Designing a minibinder for a LytTR family regulator

A protein surface that mixes oily side chains, exposed backbone and charges of both signs poses an awkward chemical problem. A binder has to cover the greasy parts while leaving the polar groups with either water or a suitable partner. The site here is such a surface, on a two-component transcriptional regulator of the LytTR family from Sphingobacteriaceae.

The target sequence, which may be one domain of the protein: MRCLICAIVEDEPLAVQMLKGYISKRSDLTLVATIDNVYDFHVIIKRITPDIIFLDFKTPGFDGDVDKILDQISPNSIVINTSASPLSRFRNKEEIENNNKVYELLKPFSLEKFNECIDFLLAIGHFQ

The starting minibinder, 88 residues long: MDDDILDVDDLIDAAQKGQQEFLEAIEKGNSPEVVKKFINAFDLLAKEFKKGNDYKDIAIAWFFSSFKSALEDLLEDIIDFEKELKKQ

The binder faces the target mainly with its first and third helices. Every structure and binding verdict here comes from computation, and none is measured. In each round, a script makes one or more substitutions in the working design, meaning the best design so far, and only an improvement is carried forward.

Round 1 makes G52K at a binder loop glycine that has no steady contact with the target. Would it hurt the binder's grip? Prediction: no, binding should hold steady. The lysine finds no lasting partner either, so the starting sequence remains the working design.

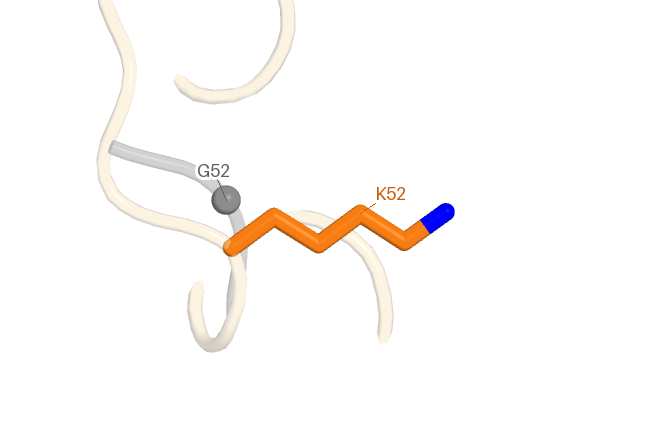
G52K, with the old residue in gray and the new in orange; target residues are blue in the close-ups, but none is near enough to draw here. Each close-up shows one of several predicted models, with close polar atoms joined by dashes; only those that persist from model to model count as bonds in the text.

Round 2 tries D77S in helix 3, where the aspartate forms a salt bridge with target R89. Is this variant worse at binding than the working design? Prediction: no, it is equivalent. The serine hydrogen-bonds to the same arginine and binder D73 settles against target S85, which may offset the lost charge pair.

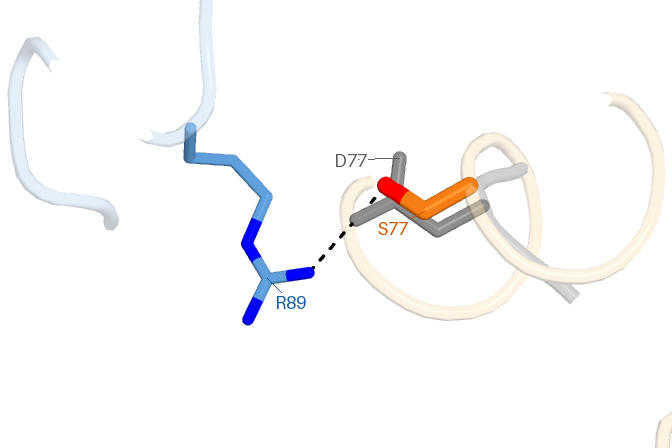
D77S beside target R89.

Round 3 makes D13T in helix 1. The aspartate hydrogen-bonds to target S110, rests against target K113 and sits near the like charge of target E112. How does binding change? Prediction: it stays as is. Threonine only grazes target S110, so losing a hydrogen bond and relieving a repulsion may roughly cancel.

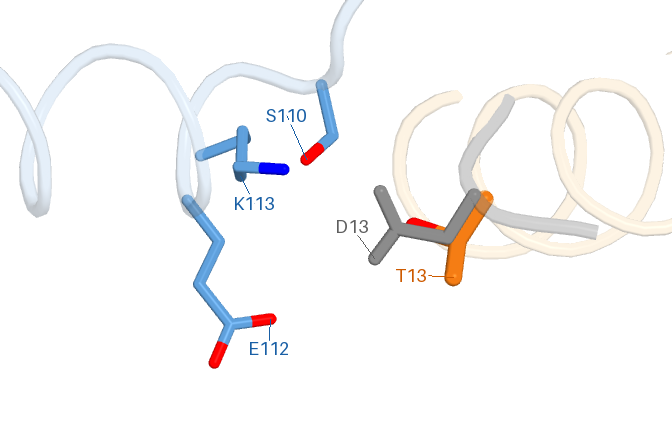
D13T with target S110, E112 and K113.

Round 4 tries D3E near the start of helix 1, where the aspartate has no regular partner on the target. Does it make a better binder? Prediction: no, it is no different. The longer side chain carries the same charge and still makes no steady contact.

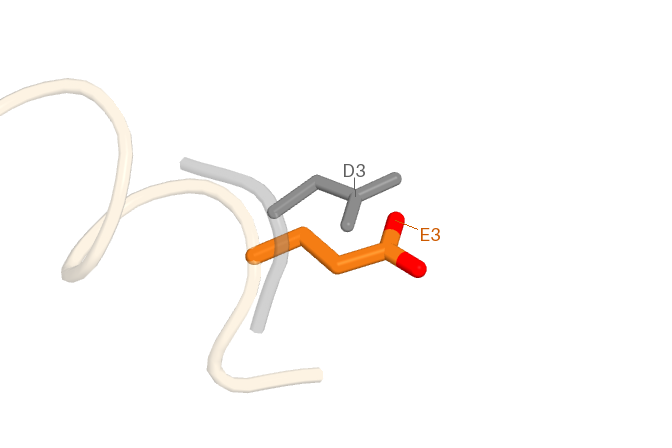
D3E, with no target residue close enough to draw.

Round 5 puts S66D into helix 3, where the serine lies against target K107 and P108. Gain, loss, or no real change in binding? Prediction: a large loss. The variant cannot be placed on the target with confidence. A plausible reason is that this spot is too snug and sheltered for a carboxylate, even with a lysine nearby.

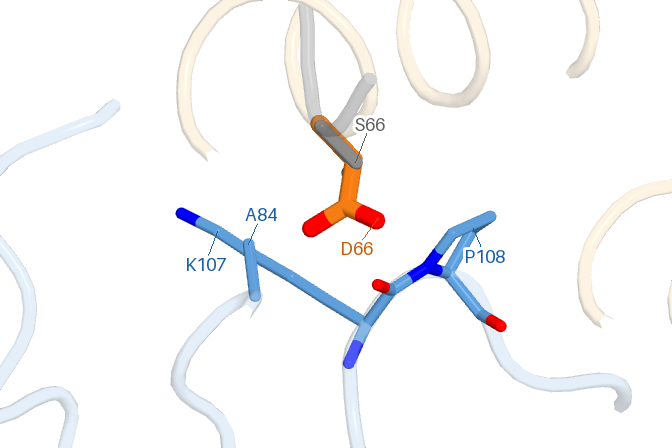
S66D laid onto the working design's pose, with target A84, K107 and P108.

Round 6 makes D13I, again replacing the aspartate beside target S110, E112 and K113. Would it loosen the binder's hold? Prediction: no, binding should stay about level. Isoleucine leans on target S110, and binder I5 picks up a contact with target K25. The hydrogen bond from position 13 appears dispensable.

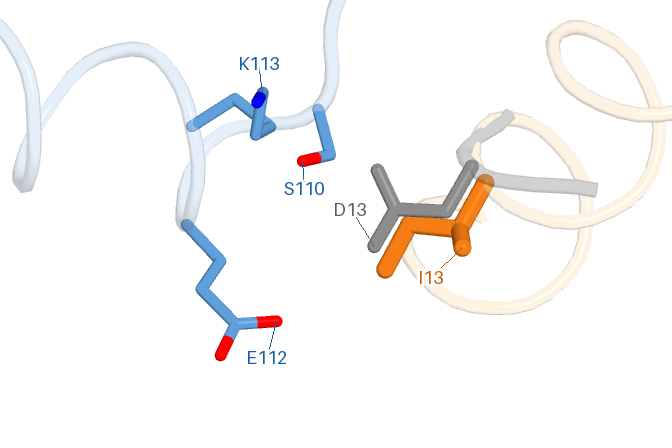
D13I with target S110, E112 and K113.

Round 7 pairs D9E with K50R. In helix 1, D9 touches target S110 and L111 and hydrogen-bonds to the backbone of target L111 and E112. In helix 2, K50 rests on target L14. Is the pair worse than the working design? Prediction: no, it is equivalent. Both new residues keep the packing, though E9 bonds only to the backbone of target L111. Binder D73 and E76 gain contacts with target R89, perhaps compensating.

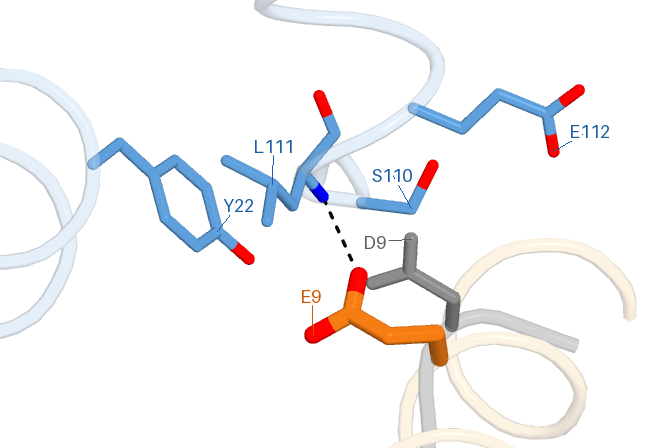
D9E with target Y22, S110, L111 and E112.

Round 8 combines S65T and E76G in helix 3. The serine hydrogen-bonds to target E12, and the glutamate forms a salt bridge with target K58. What happens to binding? Prediction: it is essentially unchanged. Threonine keeps the hydrogen bond and adds packing. Glycine gives up the salt bridge, but binder E72 pairs with that lysine instead, which may cover the loss.

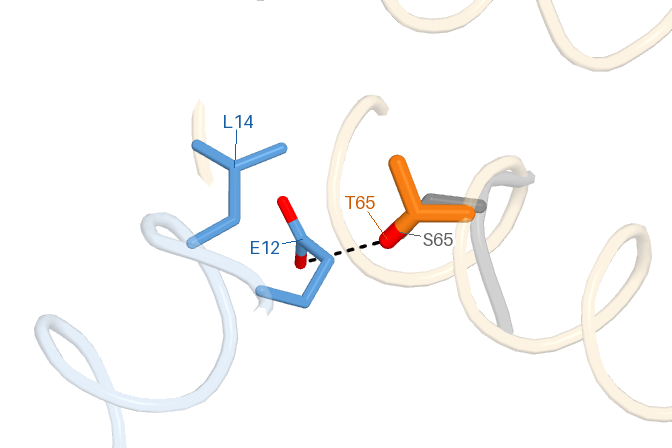
S65T with target E12 and L14.

Round 9 makes Q19V in helix 1, where the glutamine just brushes target A84, K107 and P108. Does this improve the binder? Prediction: no, it is much the same. Valine has no steady contact, and binder D9 and Q16 lose hydrogen bonds to the target backbone. The contacts do not explain why that costs so little.

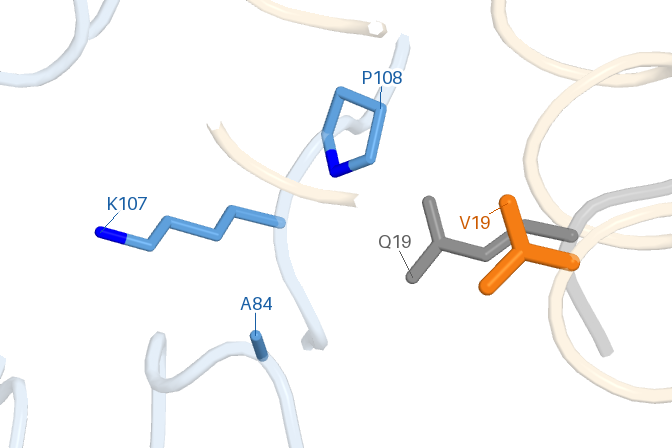
Q19V with target A84, K107 and P108.

Round 10 introduces L74W at a helix 3 leucine that only skims target R89. Is that a gain, a loss, or no real change? Prediction: a loss. Tryptophan also just skims the arginine, while binder I58 and D73 gain packing with target Q17 and S85, respectively. Nothing in these contacts accounts for the decline.

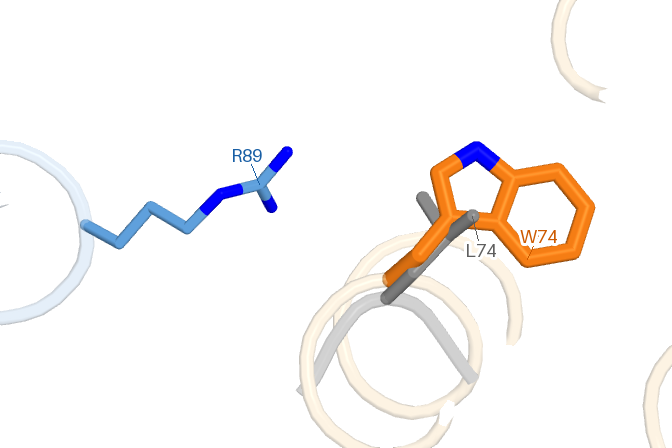
L74W beside target R89.

Round 11 tries W62N in helix 3. The tryptophan nestles among target L14, A15, M18, Y22, K107, P108 and F109. Would the substitution hurt the binder's grip? Prediction: yes, it would weaken binding sharply. No reliable bound arrangement emerges, probably because a small, polar asparagine cannot cover this largely hydrophobic patch.

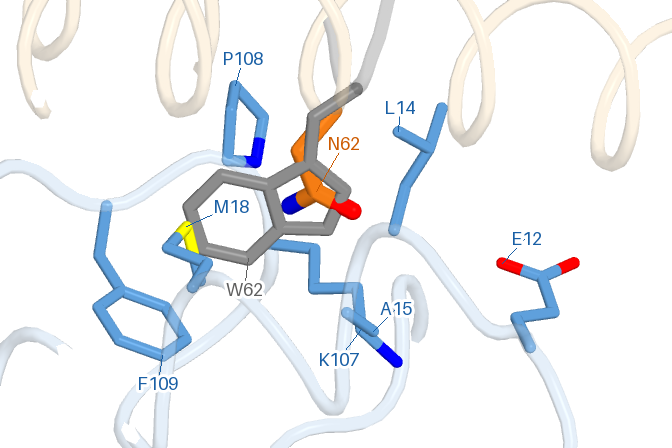
W62N with target E12, L14, A15, M18, K107, P108 and F109.

Round 12 joins S66F with E76R, replacing the serine against target K107 and P108 and the glutamate paired with target K58. Is this variant worse than the working design? Prediction: yes, far worse. Its position on the target becomes uncertain. The ring may crowd the target loop and the arginine may repel target K58, but the two effects cannot be separated here.

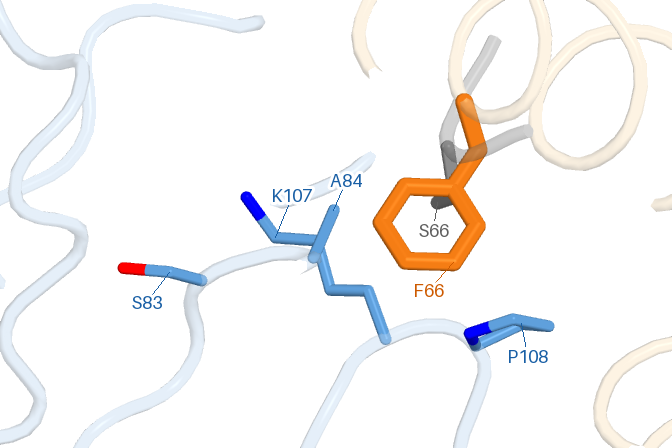
S66F with target S83, A84, K107 and P108.

Round 13 makes M1D and S66W. The binder's terminal methionine has no steady contact, while the serine sits against target K107 and P108. How does binding respond? Prediction: it erodes badly. There is no trustworthy model of the complex. Neither substitution is isolated, but the other results at position 66 make the bulky tryptophan the likelier cause.

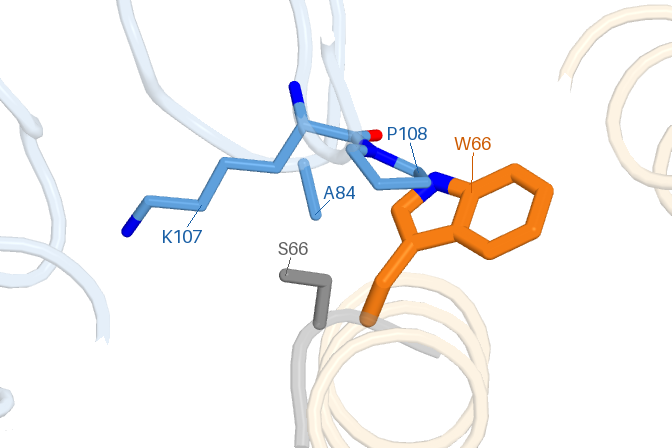
S66W with target A84, K107 and P108.

Round 14 tries F63V in helix 3, where the phenylalanine presses on target P108. Does it make a better binder? Prediction: yes, a far better one. Valine still meets the proline, and the only new feature, binder D9 approaching the like charge of target E112, does not explain the gain. Perhaps the smaller side chain lets the helix seat more comfortably. F63V enters the working design.

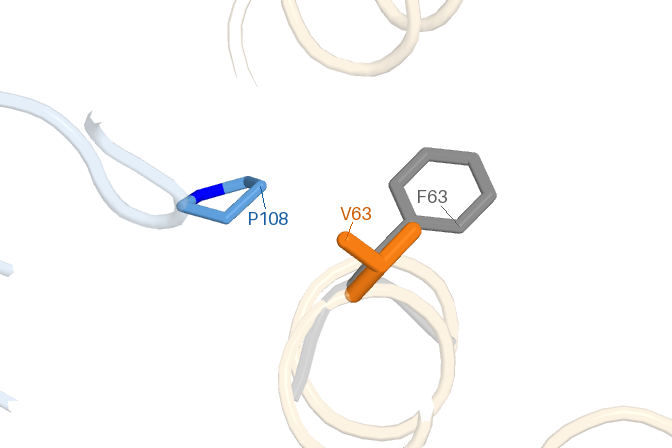
F63V beside target P108.

Round 15 combines I12D and Y55W. In helix 1, I12 lies along target P108, F109 and S110, and in helix 3, Y55 touches target M18. Gain, loss, or no real change? Prediction: a loss. The aspartate bonds to the backbone of target S110 but leaves the proline, and the tryptophan has no steady contact. Binder D9 and D13 also lose hydrogen bonds. Reduced hydrophobic packing at either substituted position could be responsible.

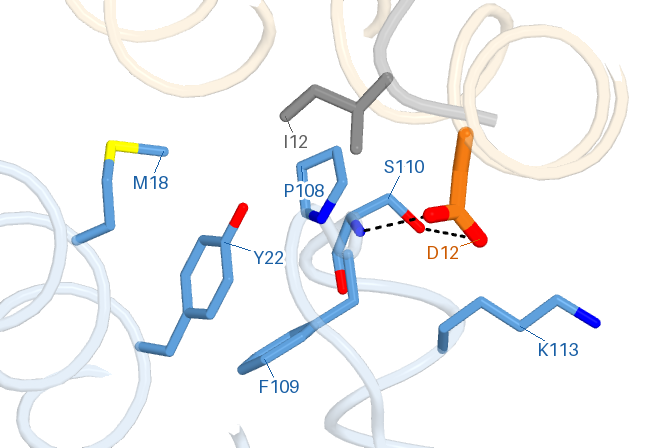
I12D with target M18, Y22, P108, F109, S110 and K113.

Round 16 makes Q16F in helix 1, where the glutamine hydrogen-bonds to the backbone of target L106, K107 and P108. Would it weaken the binder's hold? Prediction: no, it would improve it. Phenylalanine lies against target L106 and K107, suggesting that covering their nonpolar atoms is worth more than hydrogen bonds that water can also supply. Q16F joins F63V in the working design.

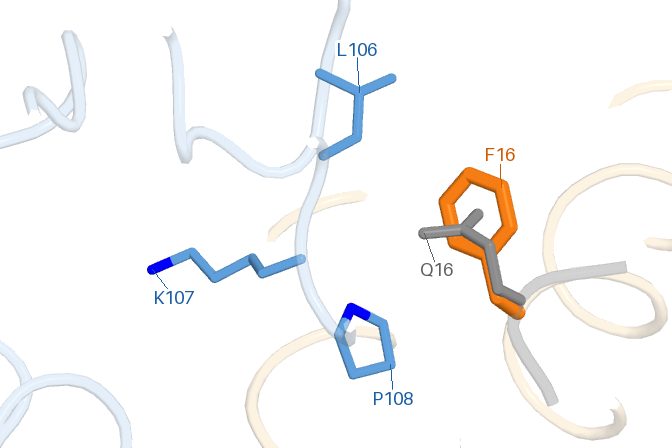
Q16F with target L106, K107 and P108.

Round 17 tries W62I, replacing the tryptophan that spans target L14, A15, M18, K107, P108 and F109. Is this variant worse than the working design? Prediction: yes, it is worse. Isoleucine reaches only target L14 and M18. Other contacts shift too: binder K50 gains a salt bridge to target E12 as binder S65 loses its hydrogen bond there. Isoleucine is oily, but seems too small to bridge the target's helix and loop.

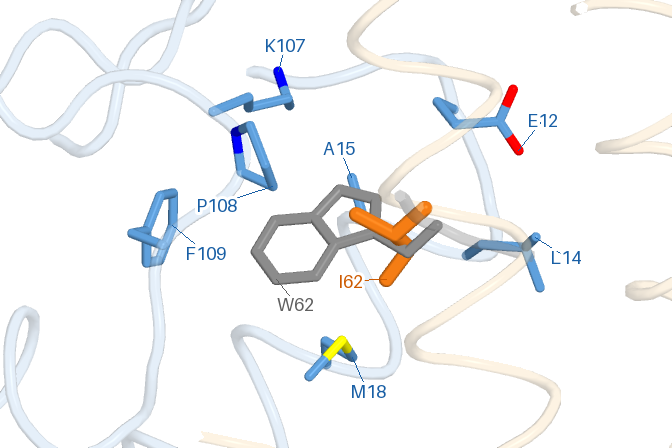
W62I with target E12, L14, A15, M18, K107, P108 and F109.

Round 18 pairs K50N with W62K. The old lysine rests on target L14, and the tryptophan covers the patch from that leucine across to target F109. How does binding change? Prediction: it falls steeply. The variant has no dependable bound position. A charge in the hydrophobic patch is the likely problem, although K50N may contribute.

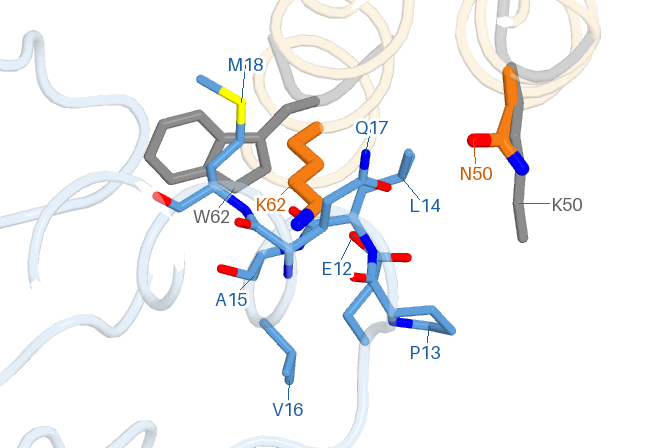
W62K and K50N laid onto the working design's pose, with target residues E12 through M18.

Round 19 makes I5E and D77E. In helix 1, I5 lightly touches target K25 and L111, and in helix 3, D77 forms a salt bridge with target R89. Does the pair make a better binder? Prediction: yes, it does. E5 gains a salt bridge with target K25, while E77 keeps the one with target R89 and binder D73 and E76 let go of that arginine. The new charge pair is an appealing explanation, but neither substitution is tested alone. Both are carried forward.

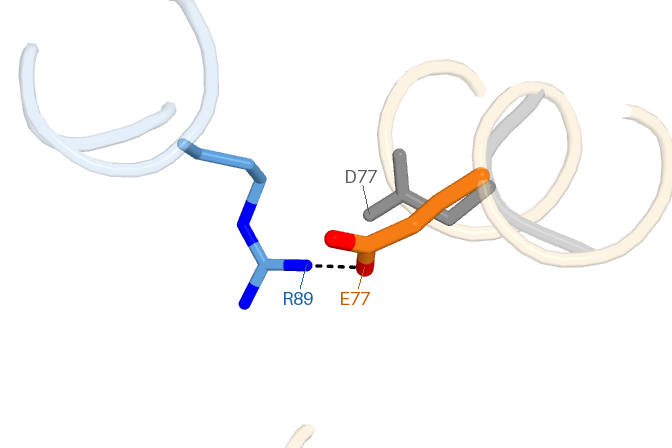
D77E beside target R89.

The best design overall carries I5E, Q16F, F63V and D77E. Its interface is modelled with confidence, and it is predicted to bind far better than the start.

Its sequence: MDDDELDVDDLIDAAFKGQQEFLEAIEKGNSPEVVKKFINAFDLLAKEFKKGNDYKDIAIAWVFSSFKSALEDLLEEIIDFEKELKKQ

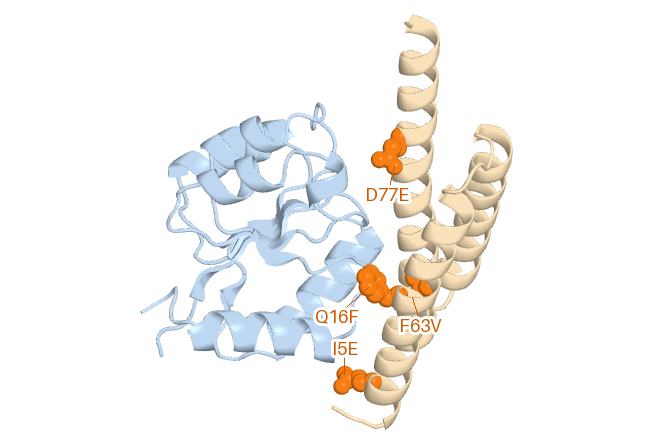
The final complex, with the target in pale blue, the binder in pale orange and the side chains that differ from the start as orange spheres.

The predictions favor a closely fitted hydrophobic center. Binder position 62 wants a large aromatic that reaches from target L14 and M18 to the target loop at K107, P108 and F109, and tryptophan beats every alternative tried. Next door, valine suits position 63 much better than phenylalanine, and position 66 does best with its small, neutral serine. Helix 1 covers the same loop, with phenylalanine preferred over glutamine at 16 and isoleucine retained at 12.

Around that center, the favored design sets acidic side chains against the target's basic ones: binder E5 meets target K25, binder D73 and E76 meet target K58, and binder E77 meets target R89. Binder positions 9, 13 and 65 supply hydrogen bonds but tolerate the replacements tried. The predictions argue against shrinking or charging position 62, adding charge or bulk at 66, placing tryptophan at 74, and combining aspartate at 12 with tryptophan at 55.